Editing a minibinder against YlbF/YmcA

The target is the control of competence regulator ComK, YlbF/YmcA, from Bacillota.

Target sequence: MVEVENELYVLVEAVKHSNIYKEYDRCKKTLKADPELFRRVNVFRIESYKLNRQPDDGTLQDRLEKFQADNLELTEEPRVRAFLDAELGLCRMIQEINTRLVRGIDFE

Starting binder sequence: MSEFDILDKLLKELKELIEEVEKTSASEEEKEFMKAILYFSLEHGEFMSKLLRLHANVGNKKEVLEILKEAIQDIKIIKKFVKKFIKKVKEEQ

All structures and outcomes described here are computed predictions, and none has been checked by experiment.

1. E63K is predicted to leave binding about the same as in the starting design, which remains the reference. In the binder's third helix, E63 rests against the target's L88 and R92 and forms a salt bridge with the arginine. Lysine keeps only the L88 contact. The salt bridge appears dispensable, perhaps because the binder's E66 also pairs with R92.

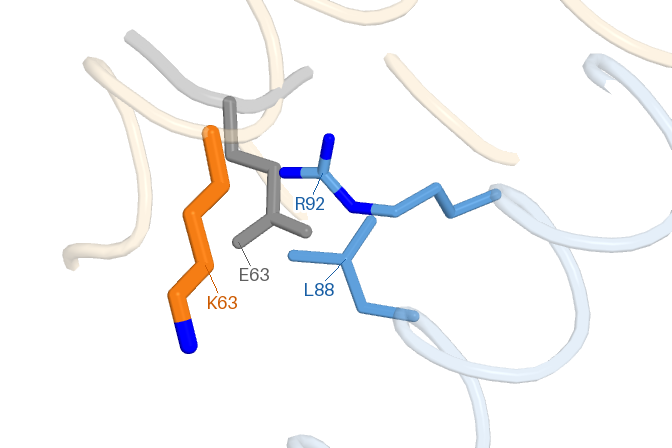
The E63K edit near target L88 and R92, with the old side chain in gray, the new one in orange and target residues in blue. Each close-up shows one of several predicted models, with close polar atoms joined by dashes; the text goes by what most predictions agree on, which may be fewer bonds.

2. N60W is predicted to impair binding and is dropped. N60, in the loop between the binder's second and third helices, lies against target L88. Tryptophan keeps that contact and hydrogen-bonds to target D85, but the backbone of binder V58 loses its hydrogen bond to target R81, and binder E63 packs less well against R92. The bulky ring may disturb how the loop sits.

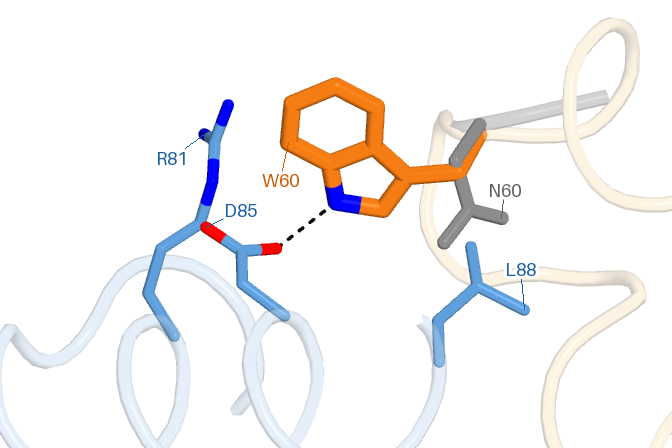
The N60W edit with target R81, D85 and L88.

3. K50G scores level with the reference and is not kept. This position in the binder's second helix only grazes target Y49, whether it holds lysine or glycine, so removing the side chain seems to cost little at the interface.

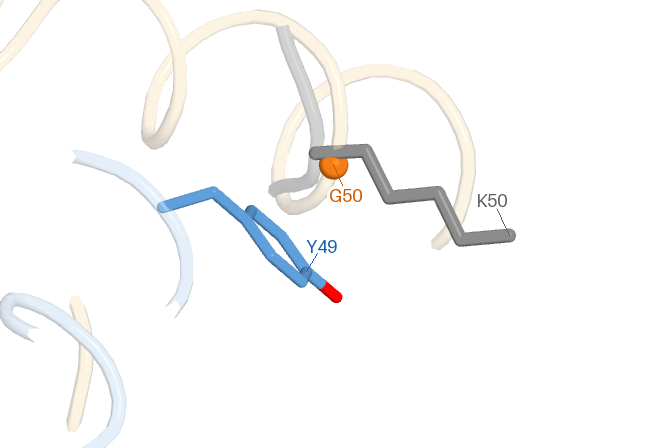
The K50G edit with target Y49.

4. For I37L, the predicted effect is neutral, and isoleucine stays. Both residues reach from the binder's second helix to F107, in a target loop. They are equally large and nonpolar, and the aromatic ring apparently accepts either shape.

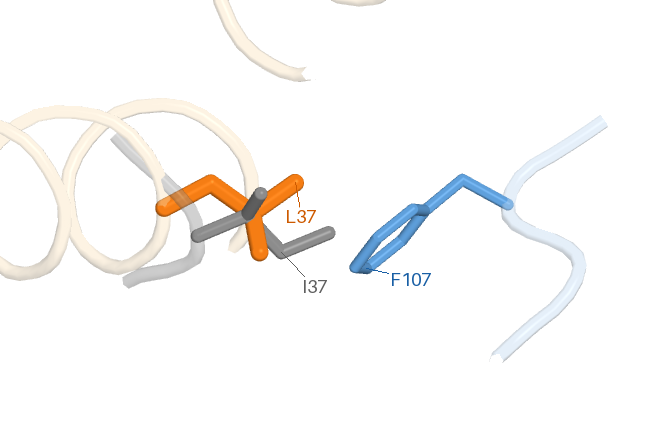
The I37L edit with target F107.

5. L54M is predicted to strengthen binding, and this mutant becomes the reference. In the binder's second helix, leucine lies against target R45 and Y49. Methionine keeps R45, gives up Y49 and makes a backbone hydrogen bond to target S48. Elsewhere, binder N57 and D74 gain hydrogen bonds to target N52 and the T99 backbone, respectively, and binder Q73 meets target R103. The flexible, unbranched side chain may let the helix settle more closely.

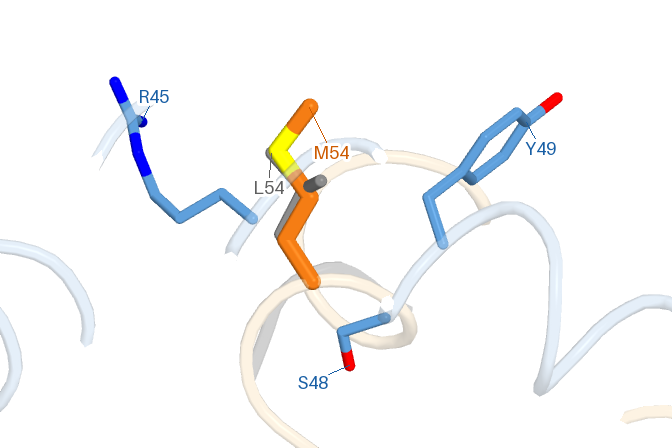
The L54M edit with target R45, S48 and Y49.

6. N57T+E66Q makes no appreciable difference to predicted binding, so neither edit is carried forward. In the binder's loop, N57 hydrogen-bonds to the target's S48, N52 and L64 backbone and touches its F67; threonine retains only S48 and F67. In the third helix, uncharged Q66 gives up the salt bridge to target R92, while binder Q73 loses hold of target R103. These polar contacts seem to be expendable.

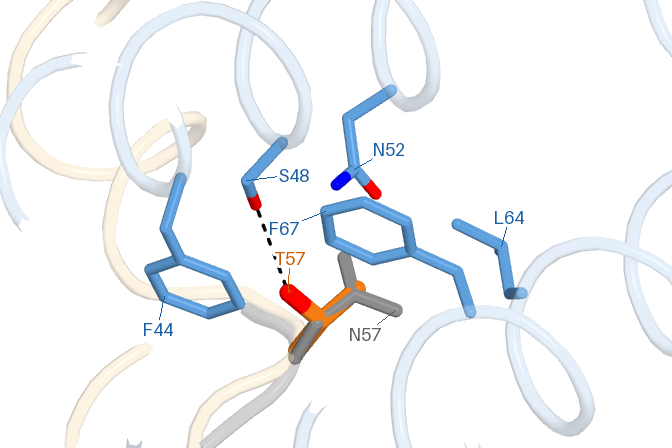
The N57T edit with target F44, S48, N52, L64 and F67.

7. M54L+I67H scores far below the reference and is discarded. Restoring leucine brings back the contact with target Y49 but removes the backbone hydrogen bond to S48. In the binder's third helix, I67 nestles among target L88, R92 and Q95, whereas histidine touches only R92. Binder M48 and L52 also lose contact with target I94 and C91, respectively. The drop is larger than the earlier gain from L54M, which suggests that a polar ring suits position 67 poorly, although I67H is not tested alone.

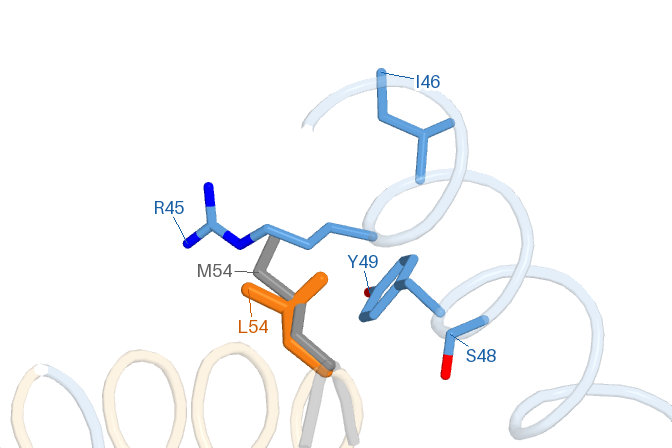
The M54L edit with target R45, I46, S48 and Y49.

8. M48E+N57Y is computed to be unfavorable, leaving the reference as it is. From the binder's second helix, M48 covers target C91, I94 and Q95, which glutamate hardly reaches. Tyrosine at 57 trades the asparagine's hydrogen bonds for packing against target N52 and L64 and a backbone hydrogen bond to Q68. A charge beside a largely nonpolar patch could be costly, as could a large ring in the loop, and this mutant cannot separate the two.

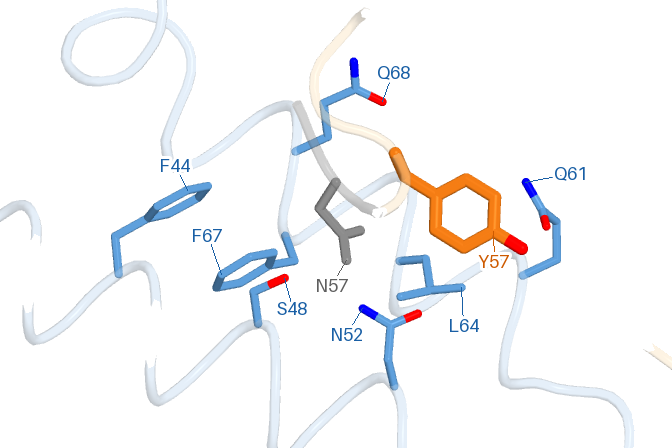
The N57Y edit with target residues including S48, N52, L64, F67 and Q68.

9. With L51E, predicted binding is essentially unchanged, and the edit is set aside. Like leucine, the glutamate in the binder's second helix touches target C91. It adds a salt bridge to target R45 but also sits near the negatively charged target E87, so attraction and repulsion may roughly cancel.

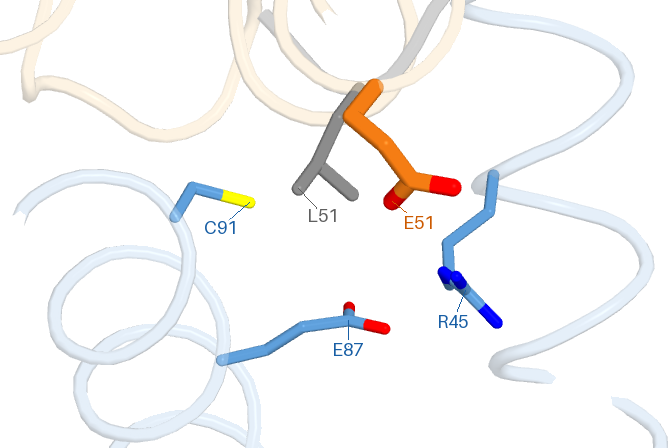
The L51E edit with target R45, E87 and C91.

10. V58S is predicted to improve binding and joins L54M in the reference. In the binder's loop, valine contacts target F44 and L84, and its backbone hydrogen-bonds to target R81. Serine keeps F44 and R81 but loses L84, and binder N57 loses its hydrogen bond to target S48. These losses do not explain the gain, though a smaller, polar residue may simply suit the loop better.

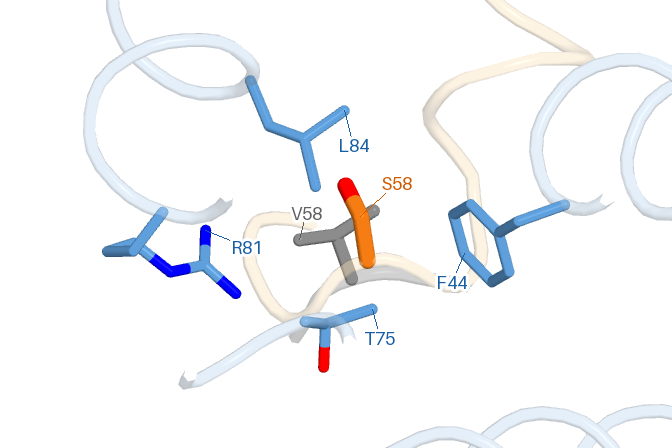
The V58S edit with target F44, T75, R81 and L84.

11. M48I scores on a par with the reference and is not adopted. Where the binder's methionine lies across target C91, I94 and Q95, the shorter, branched isoleucine only brushes C91 and Q95. Close packing here therefore seems optional, so its loss alone is unlikely to account for the result of M48E+N57Y.

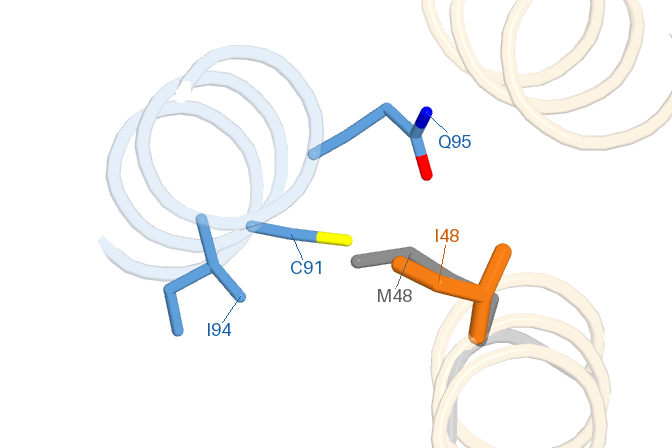
The M48I edit with target C91, I94 and Q95.

12. H55T is predicted to weaken binding, and histidine is retained. Near the end of the binder's second helix, H55 fits against target L84, E87 and L88 and hydrogen-bonds to E87. Threonine scarcely reaches them. Binder M48 also slips off target I94 and Q95, and new contacts around target Y49 and N52 do not make up the difference. The histidine probably matters because it both fills the space and offers the acid a polar partner.

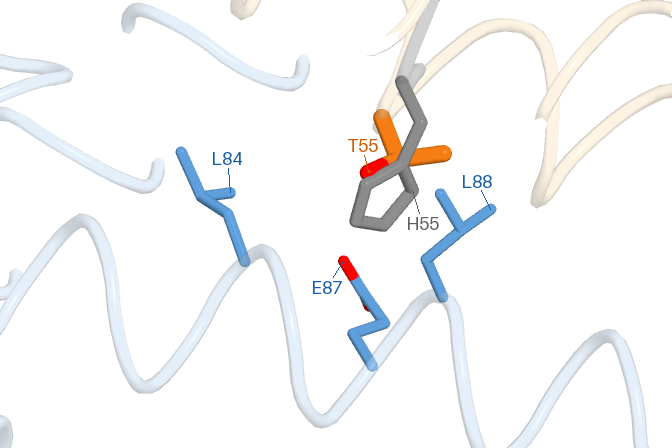
The H55T edit with target L84, E87 and L88.

13. For L51I+Q73F, the predicted effect is positive, and both edits enter the reference. Isoleucine at binder position 51 keeps the contact with target C91 but no longer touches E87. In the third helix, phenylalanine takes over from glutamine against target R103. Meanwhile, binder M48 and L52 lose contact with C91, and binder D74 loses a hydrogen bond to target N98. An aromatic ring can interact well with arginine, but the contacts give no clear explanation, and neither edit can be credited separately.

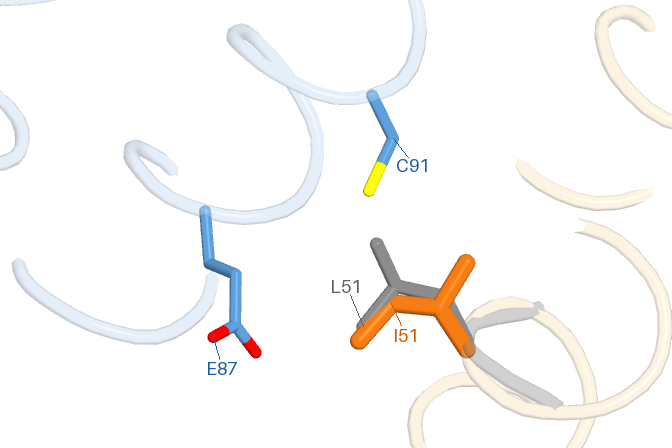
The L51I edit with target E87 and C91.

14. K84R has no clear predicted effect on binding and is left out. In the reference, this lysine in the binder's third helix has no lasting partner on the target. Arginine forms a salt bridge with target E108 and a hydrogen bond to the F107 backbone. Such contacts at the edge of an interface compete with water, which may be why they add little.

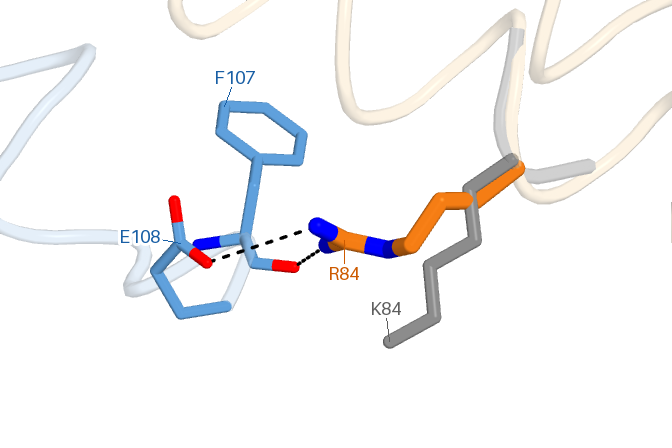
The K84R edit with target F107 and E108.

15. H44F+K84R is computed to be neutral, so the reference stands. In the binder's second helix, H44 both leans on and hydrogen-bonds to target Q95 and N98. Phenylalanine preserves the packing without those bonds, and binder D74 also loses its bond to Q95. This time binder R84 only skims target F107 and E108. Since K84R alone is neutral too, a ring that fills the space at position 44 may be enough.

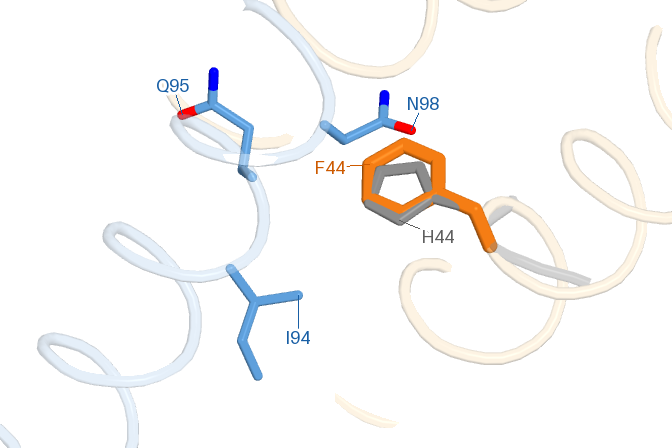
The H44F edit with target I94, Q95 and N98.

16. N57G scores about the same as the reference and is not taken up. Removing the side chain from the binder's loop forfeits hydrogen bonds to target N52 and the L64 backbone, along with packing against L64 and F67. In exchange, the backbones of binder G57 and A56 hydrogen-bond to target S48, and binder R53 bonds to N52. The loop seems able to compensate through its backbone and its neighbors.

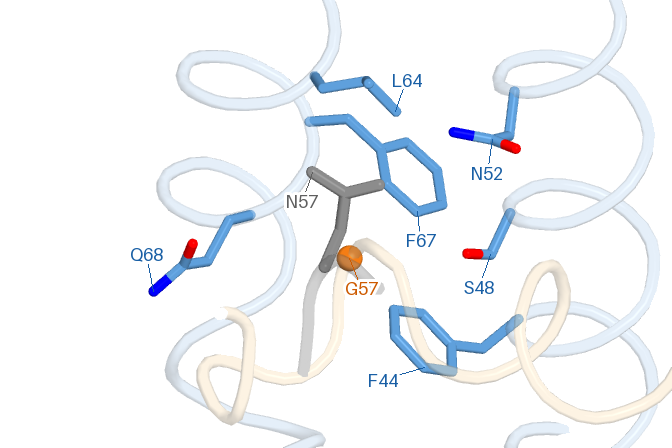
The N57G edit with target residues including S48, N52, L64 and F67.

17. D5E is predicted neither to improve nor to impair binding, and aspartate stays. The position lies in the binder's first helix, where neither acid makes a persistent contact with the target, so lengthening the side chain has little to act on.

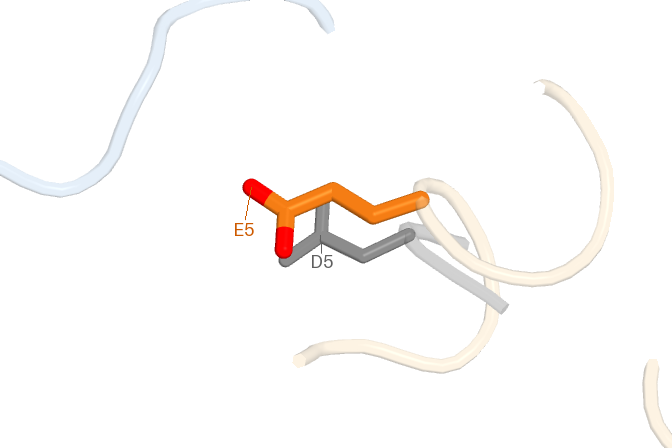
The D5E edit, with no target residue close enough to be drawn.

The best design carries L51I+L54M+V58S+Q73F. It scores far above the starting design, and its interface is predicted with confidence.

Final binder sequence: MSEFDILDKLLKELKELIEEVEKTSASEEEKEFMKAILYFSLEHGEFMSKILRMHANSGNKKEVLEILKEAIFDIKIIKKFVKKFIKKVKEEQ

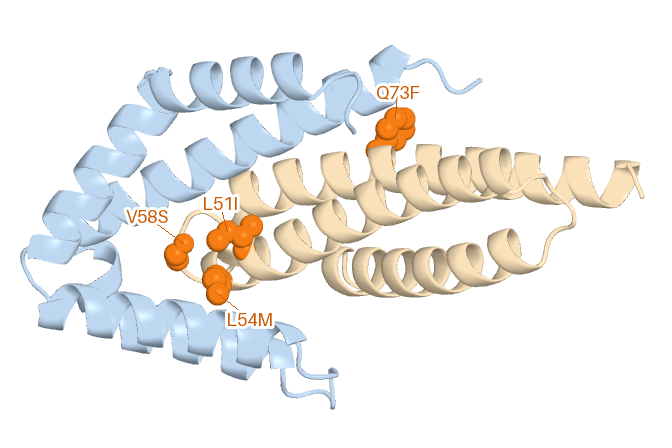
The final complex, with the target in pale blue, the binder in pale orange and the side chains that differ from the start as orange spheres.

Against this target, the predictions favor a binder whose second and third helices cover the helical stretch from target L84 to R103. At binder position 55, they favor histidine, which spans target L84 and L88 and hydrogen-bonds to E87. Nonpolar I67 beside target L88, R92 and Q95 also looks worth preserving, on the evidence of a paired edit. Binder F40, F47, I77, I78 and F81 extend the nonpolar cover over target I94, L101, V102 and F107, and binder E70 and D74 pair with target R103, though none of these is varied.

Toward the target's R45 and S48, the model prefers methionine to leucine at binder position 54, and near target F44 it prefers serine to valine at 58. Binder I51 against target C91 and F73 against target R103 are favored as a pair. Position 44 accepts a histidine or phenylalanine ring, 37 takes leucine or isoleucine, and 48 takes methionine or isoleucine.

The predictions argue against shrinking binder H55 to threonine, placing tryptophan at loop position 60, combining glutamate at 48 with tyrosine at 57, and especially combining histidine at 67 with leucine at 54. Adding or removing a salt bridge at binder position 51, 63, 66 or 84 makes little computed difference, so the fit of the side chains appears to matter more than additional charge pairs.